# Substitutions at the interface of a DinB minibinder

The target was the damage-inducible protein DinB from the Terrabacteria group. Its binding site combined helices bearing charged and aromatic side chains with several neighbouring, largely polar loops.

Target sequence: MLTTDKLFRHMAWANQQLILGLRQLPDAALSAFVANEQWTVAEILRHIVSAADWYGHRLTGKPETEFSAPRAMQDLTQYLDMAARFDEELRLAAQAPDAMLEHLNAGRPEVWARSTILSQAIHHATEHRAQLVSALEAKGFNGINLDDLDLWAFAKISGS

Starting minibinder, 89 residues: QEPLTQASLLQALREADERGASAEELKRTLVRVAGARNPDKIDRAIVLGEEFKPLLERAQRERAGRSEDERRDRRRALISRLVDRVMPR

In silico complex, binder last:
Amino acid sequence: MLTTDKLFRHMAWANQQLILGLRQLPDAALSAFVANEQWTVAEILRHIVSAADWYGHRLTGKPETEFSAPRAMQDLTQYLDMAARFDEELRLAAQAPDAMLEHLNAGRPEVWARSTILSQAIHHATEHRAQLVSALEAKGFNGINLDDLDLWAFAKISGS
Amino acid sequence: QEPLTQASLLQALREADERGASAEELKRTLVRVAGARNPDKIDRAIVLGEEFKPLLERAQRERAGRSEDERRDRRRALISRLVDRVMPR
């Protein structure tokens, strides 16, 4: 029977590889963007990690963590830890049975399946990893290749 | 009128913050900008603006032990989270 566990293990691994690759680049890479200067590499990374934290909060009720976008590559050490924790929490949450969860938003109940939230977490991280690498490339930072972060690369190192 | 985007909402709030807007003014800006382009976001903007207001007020007041850049980064992070909640990407 197929499970989602491989998808969450890949997501956590890919996020770690992205952050580790970023740490090898100059601090200037954190300011790279494609078209909108508000969407820098630093902001996209914050958005990836912050979203995982938010989905975990919605799934389990855990408190959200306060943190800023990175200013320098040395800040990425904390990002490695946060991403690992938040992604692992999502993987563990995916082991529970599906259910409809209610969340009040703007005074209205929103009701979403756990599987919807968990699936969105995978797609959100995947789309924004691609956005982040595109921003790097747009400003001439070519040290990270998305082909090294995909499921084929993960399968080779994990043996499946 | 063009639809509201997360980027345009983020820009509006960051510009207001750079001009020294209070937490209450940031909430009103959020509601006005989100509502003008996407009226179904008005209730969400009101509720989330109230939720974030005390966090923004604290970030605006607290100076001890922080550089000007650190204080600005903290406010920008809160604004980004608020926008992410009102307009998920």

In the starting model, binder helix 1 lay against target Q38, W39 and E43, while helix 3 reached target A106 and E110. Helix 4 ran along a charged surface that included target E43, R46, E64 and R71. All structures and outcomes were computed, and none was checked by experiment.

Each mutant was built from and compared with the reference, meaning the best design up to that point. Substitutions always refer to the binder.

## Helices 3 and 4 and the charged surface

The first mutant combined D43N in helix 3 with R76P in helix 4 and was predicted to weaken binding. In the reference, binder D43 only grazed target A106 and R108, as binder R76 did target Q38. The mutant could not be placed reliably on DinB. Proline may have disrupted helix 4, but its effect was not separated from that of D43N.

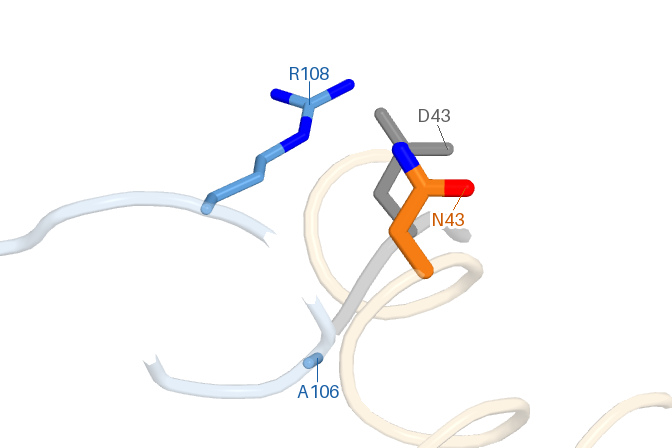
D43N is shown near target A106 and R108, with the old side chain in gray, the new one in orange and target residues in blue. In every panel, a dashed line is a polar contact in that particular model; the text follows the consensus of the predictions, so the two can differ.

Pairing R14L in helix 1 with R85L in helix 4 was expected to reduce affinity. Binder R14 had formed a hydrogen bond to target Q38 and a salt bridge with E43, while binder R85 had rested on target W54 and paired with E64. Leucine can supply neither charge nor side-chain hydrogen bonds, a plausible reason why no dependable complex emerged.

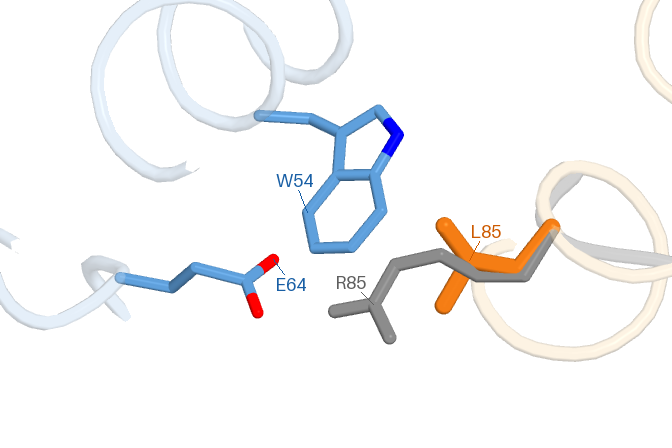
R85L is shown beside target W54 and E64, with the mutant laid onto the reference pose.

D43Y, alone in helix 3, was predicted to destabilize the complex. A large aromatic ring replaced a short acid at the fringe of target A106 and R108, and the binder's position became uncertain. The added bulk or the loss of negative charge near the target arginine may have been responsible.

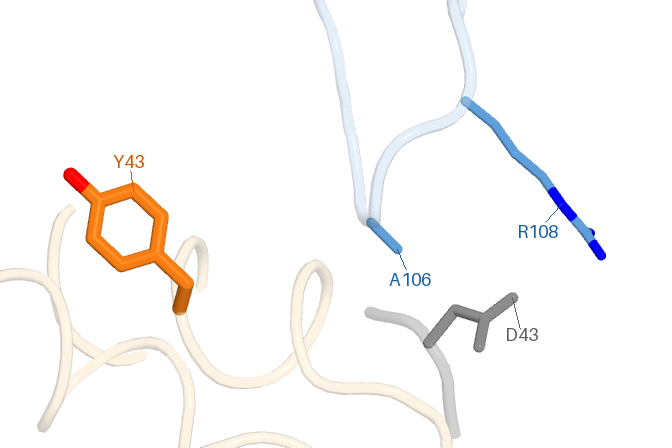
D43Y is overlaid on the reference pose next to target A106 and R108.

In helix 4, R81Y was expected to hurt. The arginine had formed a salt bridge with target E64, which neutral tyrosine could not reproduce. An aromatic ring probably suited this acidic loop poorly, although the model was too uncertain to show where it would lie.

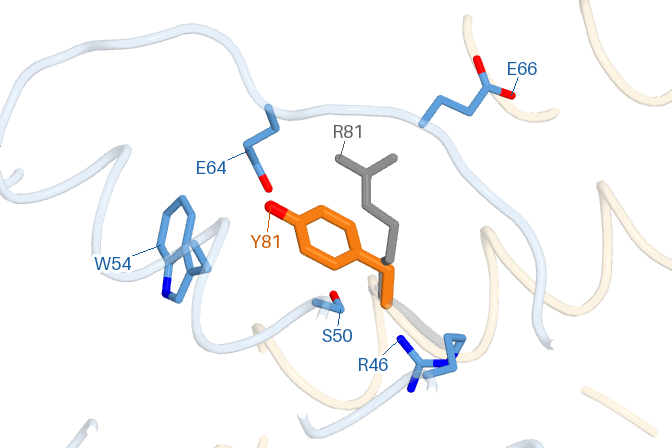
R81Y is superimposed on the reference pose among target R46, S50, W54, E64 and E66.

Weaker binding was predicted for S80D, one residue earlier in the helix. Binder S80 had made a hydrogen bond to target E43 while lying against target R46. Aspartate might seem a good partner for that arginine, but it would also bring a negative charge up to the glutamate. With no reliable arrangement for the mutant, such repulsion remained an inference.

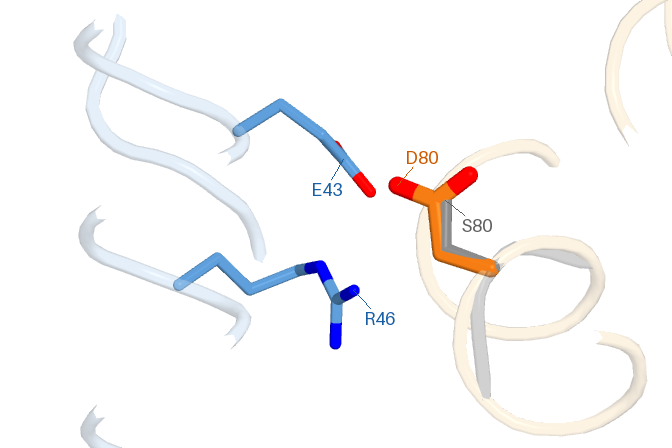
S80D is shown with target E43 and R46 after superposition on the reference pose.

The helix 4 substitution D73S was expected to lower affinity. Binder D73 had lain against target R71 and formed a salt bridge with it. Serine is shorter and uncharged, and the mutant lacked a well-defined binding mode, suggesting that the charge pair helped to anchor this end of the helix.

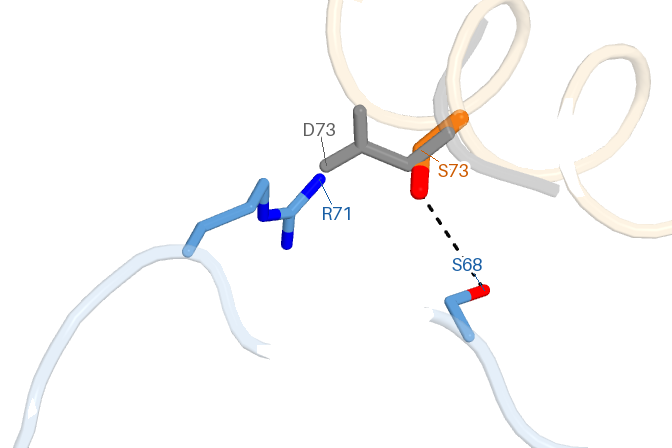
D73S is shown near target S68 and R71.

Two arginines became lysines in the next mutant, R81K in helix 4 and R89K in the terminal loop, and the pair was predicted to destabilize the complex. Binder R81 had paired with target E64, whereas binder R89 had only brushed target residues including W39, H47 and H128. Although charge was conserved, the mutant's placement was doubtful. The reach or hydrogen-bonding geometry of arginine may have mattered at either position.

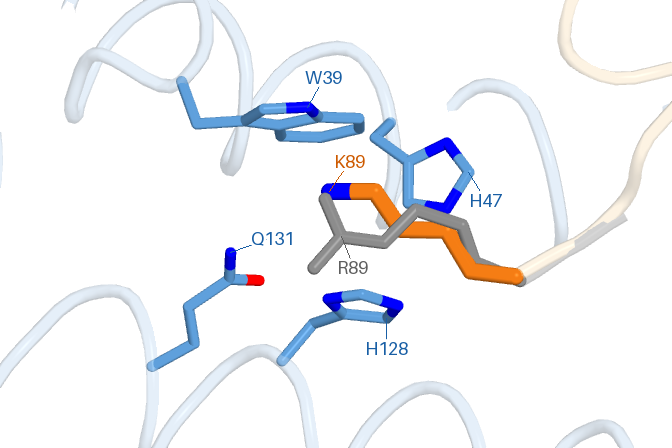
R89K is laid onto the reference pose near target W39, H47, H128 and Q131.

Placing phenylalanine in helix 3, as D43F, was expected to hurt. The aspartate's marginal contacts with target A106 and R108 explained little, and the mutant gave no trustworthy geometry. Asparagine, tyrosine and phenylalanine all removed the charge at this position, so a role for that charge was consistent with every mutant made there.

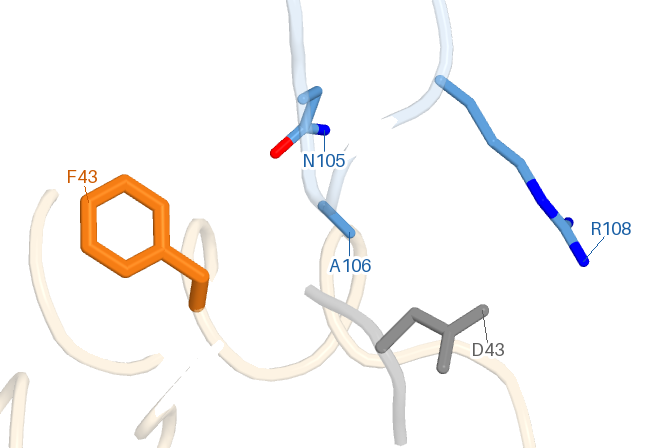
D43F is overlaid on the reference pose beside target N105, A106 and R108.

R76N in helix 4 was predicted to strengthen binding greatly, and this mutant became the reference. The arginine had scarcely reached target Q38, and the asparagine made no persistent contact. The gains appeared in helix 1, where binder A7 settled against target N36 with a backbone hydrogen bond and binder L10 met target W39. Removing a long, charged side chain may have let helix 1 sit closer. Proline had also shortened this side chain, but with a risk to the helix and in company with D43N.

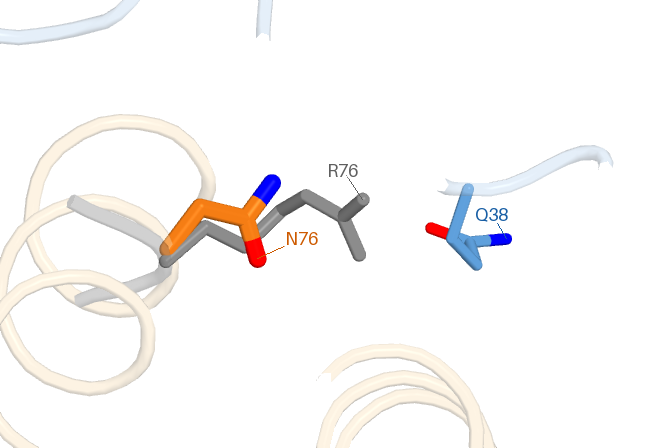
R76N is shown with target Q38.

## Helix 1, helix 4 and the terminal loop

A7Q in helix 1, together with R89A at the terminus, was expected to reduce affinity sharply. In the new reference, binder A7 fitted against target N36 and W39, and binder R89 had a backbone hydrogen bond with target Y55. No credible complex was obtained for the mutant. Glutamine may have crowded the target loop, although shortening the terminal side chain could also have contributed.

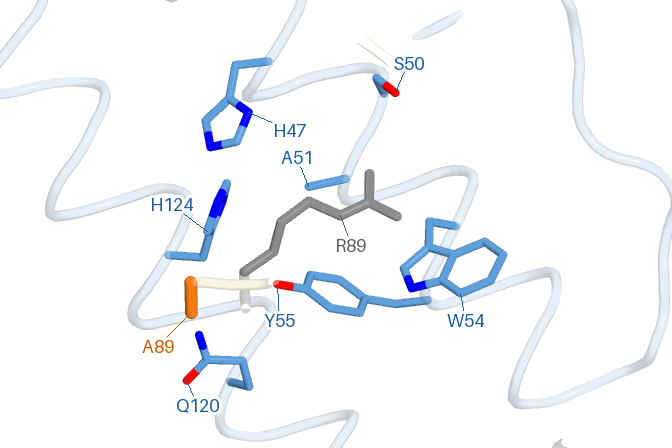
R89A is superimposed on the reference pose among target residues including H47, W54, Y55 and H124.

The helix 4 pair A77S and R81N was predicted to weaken binding. Binder A77 had rested on target S68, and the serine instead formed a hydrogen bond to the backbone of target F67. Binder R81 had no lasting contact in this reference, and the asparagine merely skimmed target R46 and S50. A new hydrogen bond was therefore not enough, perhaps because positive charge was lost near the target's acidic loop.

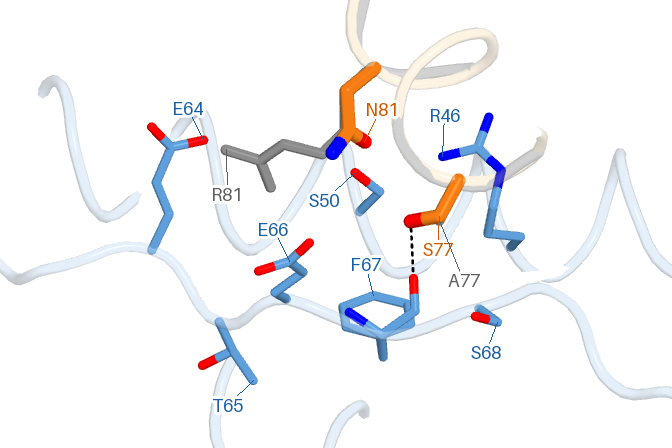
A77S and R81N are shown with target R46, S50 and the segment from E64 to S68.

A large loss of stability was predicted for the complex carrying R81F. Since the arginine had no fixed partner in this reference and the mutant could not be positioned with confidence, direct contacts did not explain the result. Together with R81Y, it suggested that a flexible cation suited the neighbourhood of target E64 and E66 better than an aromatic ring.

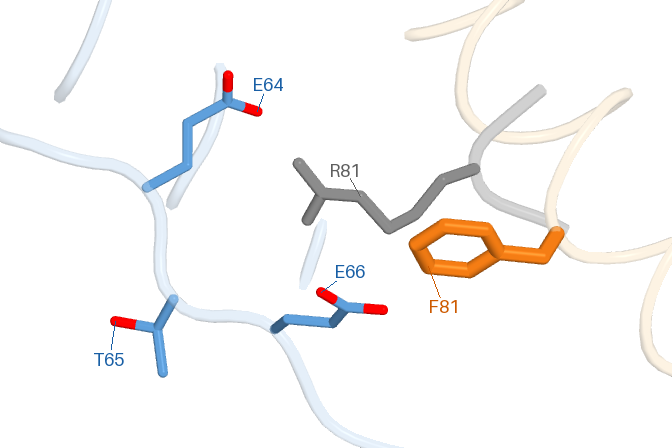
R81F is shown beside target E64, T65 and E66.

E18A in helix 1 was expected to leave affinity essentially unchanged. Neither glutamate nor alanine engaged the target consistently, as would be expected for a position outside the interface. The substitution was not carried forward.

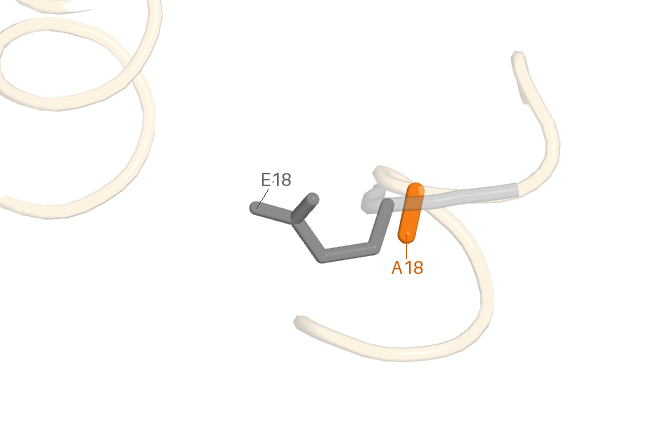
E18A is shown with no target residue close enough to be drawn.

Changing helix 1 with Q6F and Q11R was expected to hurt. The phenylalanine kept the contact of binder Q6 with target W39 and also reached target E43. The arginine stayed against target Q38 but lacked the hydrogen bond and packing that binder Q11 had made with target N36. Nearby, binder A7 lost its backbone hydrogen bond to that asparagine, and binder A7 and L10 both lost their packing against target W39. The larger side chains may have unseated their neighbours.

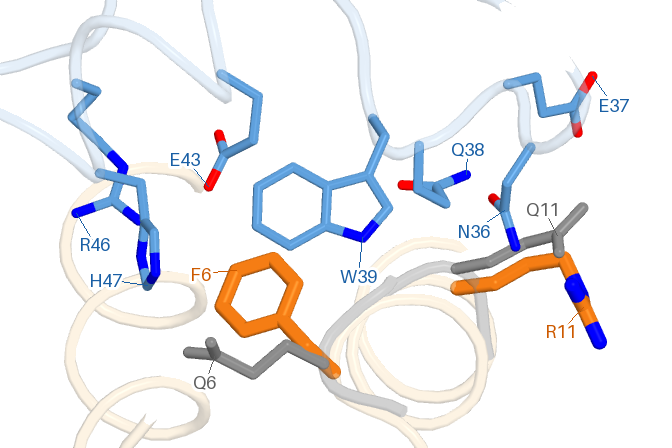
Q6F and Q11R are shown with target residues including N36, Q38, W39 and E43.

The combination of S8T in helix 1 and P88G in the terminal loop was predicted to stabilize the complex, and both were carried into the reference. Threonine, like serine, only grazed target N36, and neither residue at binder position 88 held a contact. Glycine might have freed the terminus to settle more favourably, but the contacts offered no explanation and neither substitution was tested alone.

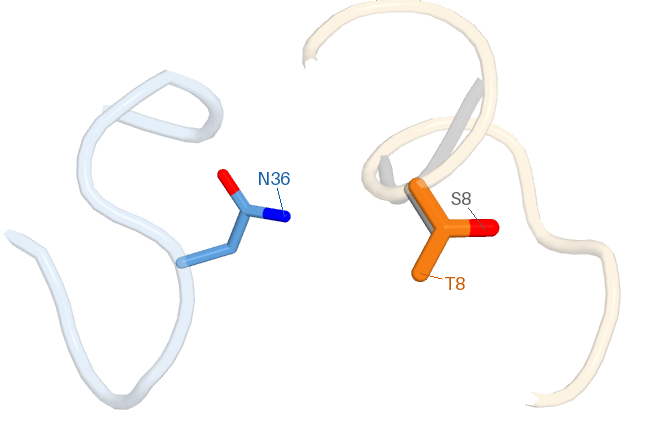
S8T is shown next to target N36.

A7G in helix 1 was expected to enhance affinity and was retained. Alanine had lain against target N36 and W39, with a backbone hydrogen bond to the former, whereas glycine touched this loop only lightly. Binder R14 also lost its packing against target Q38, and binder R44 exchanged a salt bridge with target E110 for a hydrogen bond to target N105. These changes did not clearly account for the gain, though removing the methyl group may have allowed a small shift of the whole binder.

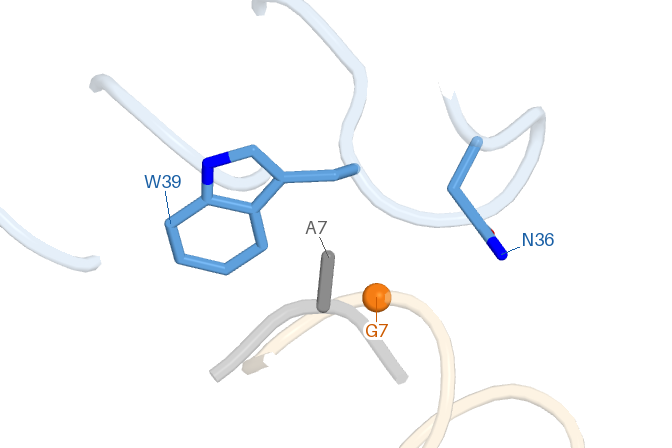
A7G is shown beside target N36 and W39.

## The interface as a whole

The best design carried A7G, S8T, R76N and P88G. Its interface was modelled with confidence, and it was predicted to bind much more strongly than the starting design.

Final sequence: QEPLTQGTLLQALREADERGASAEELKRTLVRVAGARNPDKIDRAIVLGEEFKPLLERAQRERAGRSEDERRDRRNALISRLVDRVMGR

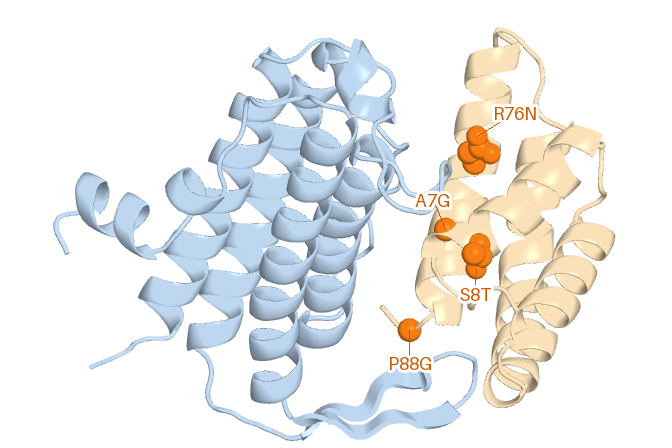
The final complex is shown with the target in pale blue, the binder in pale orange and the side chains that differ from the start as orange spheres.

Along helix 4, the predictions favoured charges complementary to the target. Binder D69 and D73 paired with target R71, and binder D84 engaged target R46 and H47. Binder R81 paired with target E64 and E66, while binder R85 joined target E64 and W54. A small, neutral hydrogen-bond donor at binder position 80 suited target E43. Beyond the helix, binder R89 reached target E127 and H128.

In helix 1, the favoured arrangement set binder Q6 and L10 against target W39, binder Q11 against target N36 and Q38, and binder R14 against target Q38 and E43. In helix 3, binder R44, V47 and L48 covered target A106. The predictions also preferred glycine at binder position 7, asparagine at 76, and T8 with G88 as a pair, although none of these gripped the target directly. They disfavoured aromatic rings at binder positions 43 and 81, an acid at 80 and loss of the acid at 73. Paired substitutions argued less firmly against proline in helix 4, extra bulk early in helix 1 and replacing the interface arginines with leucine or lysine.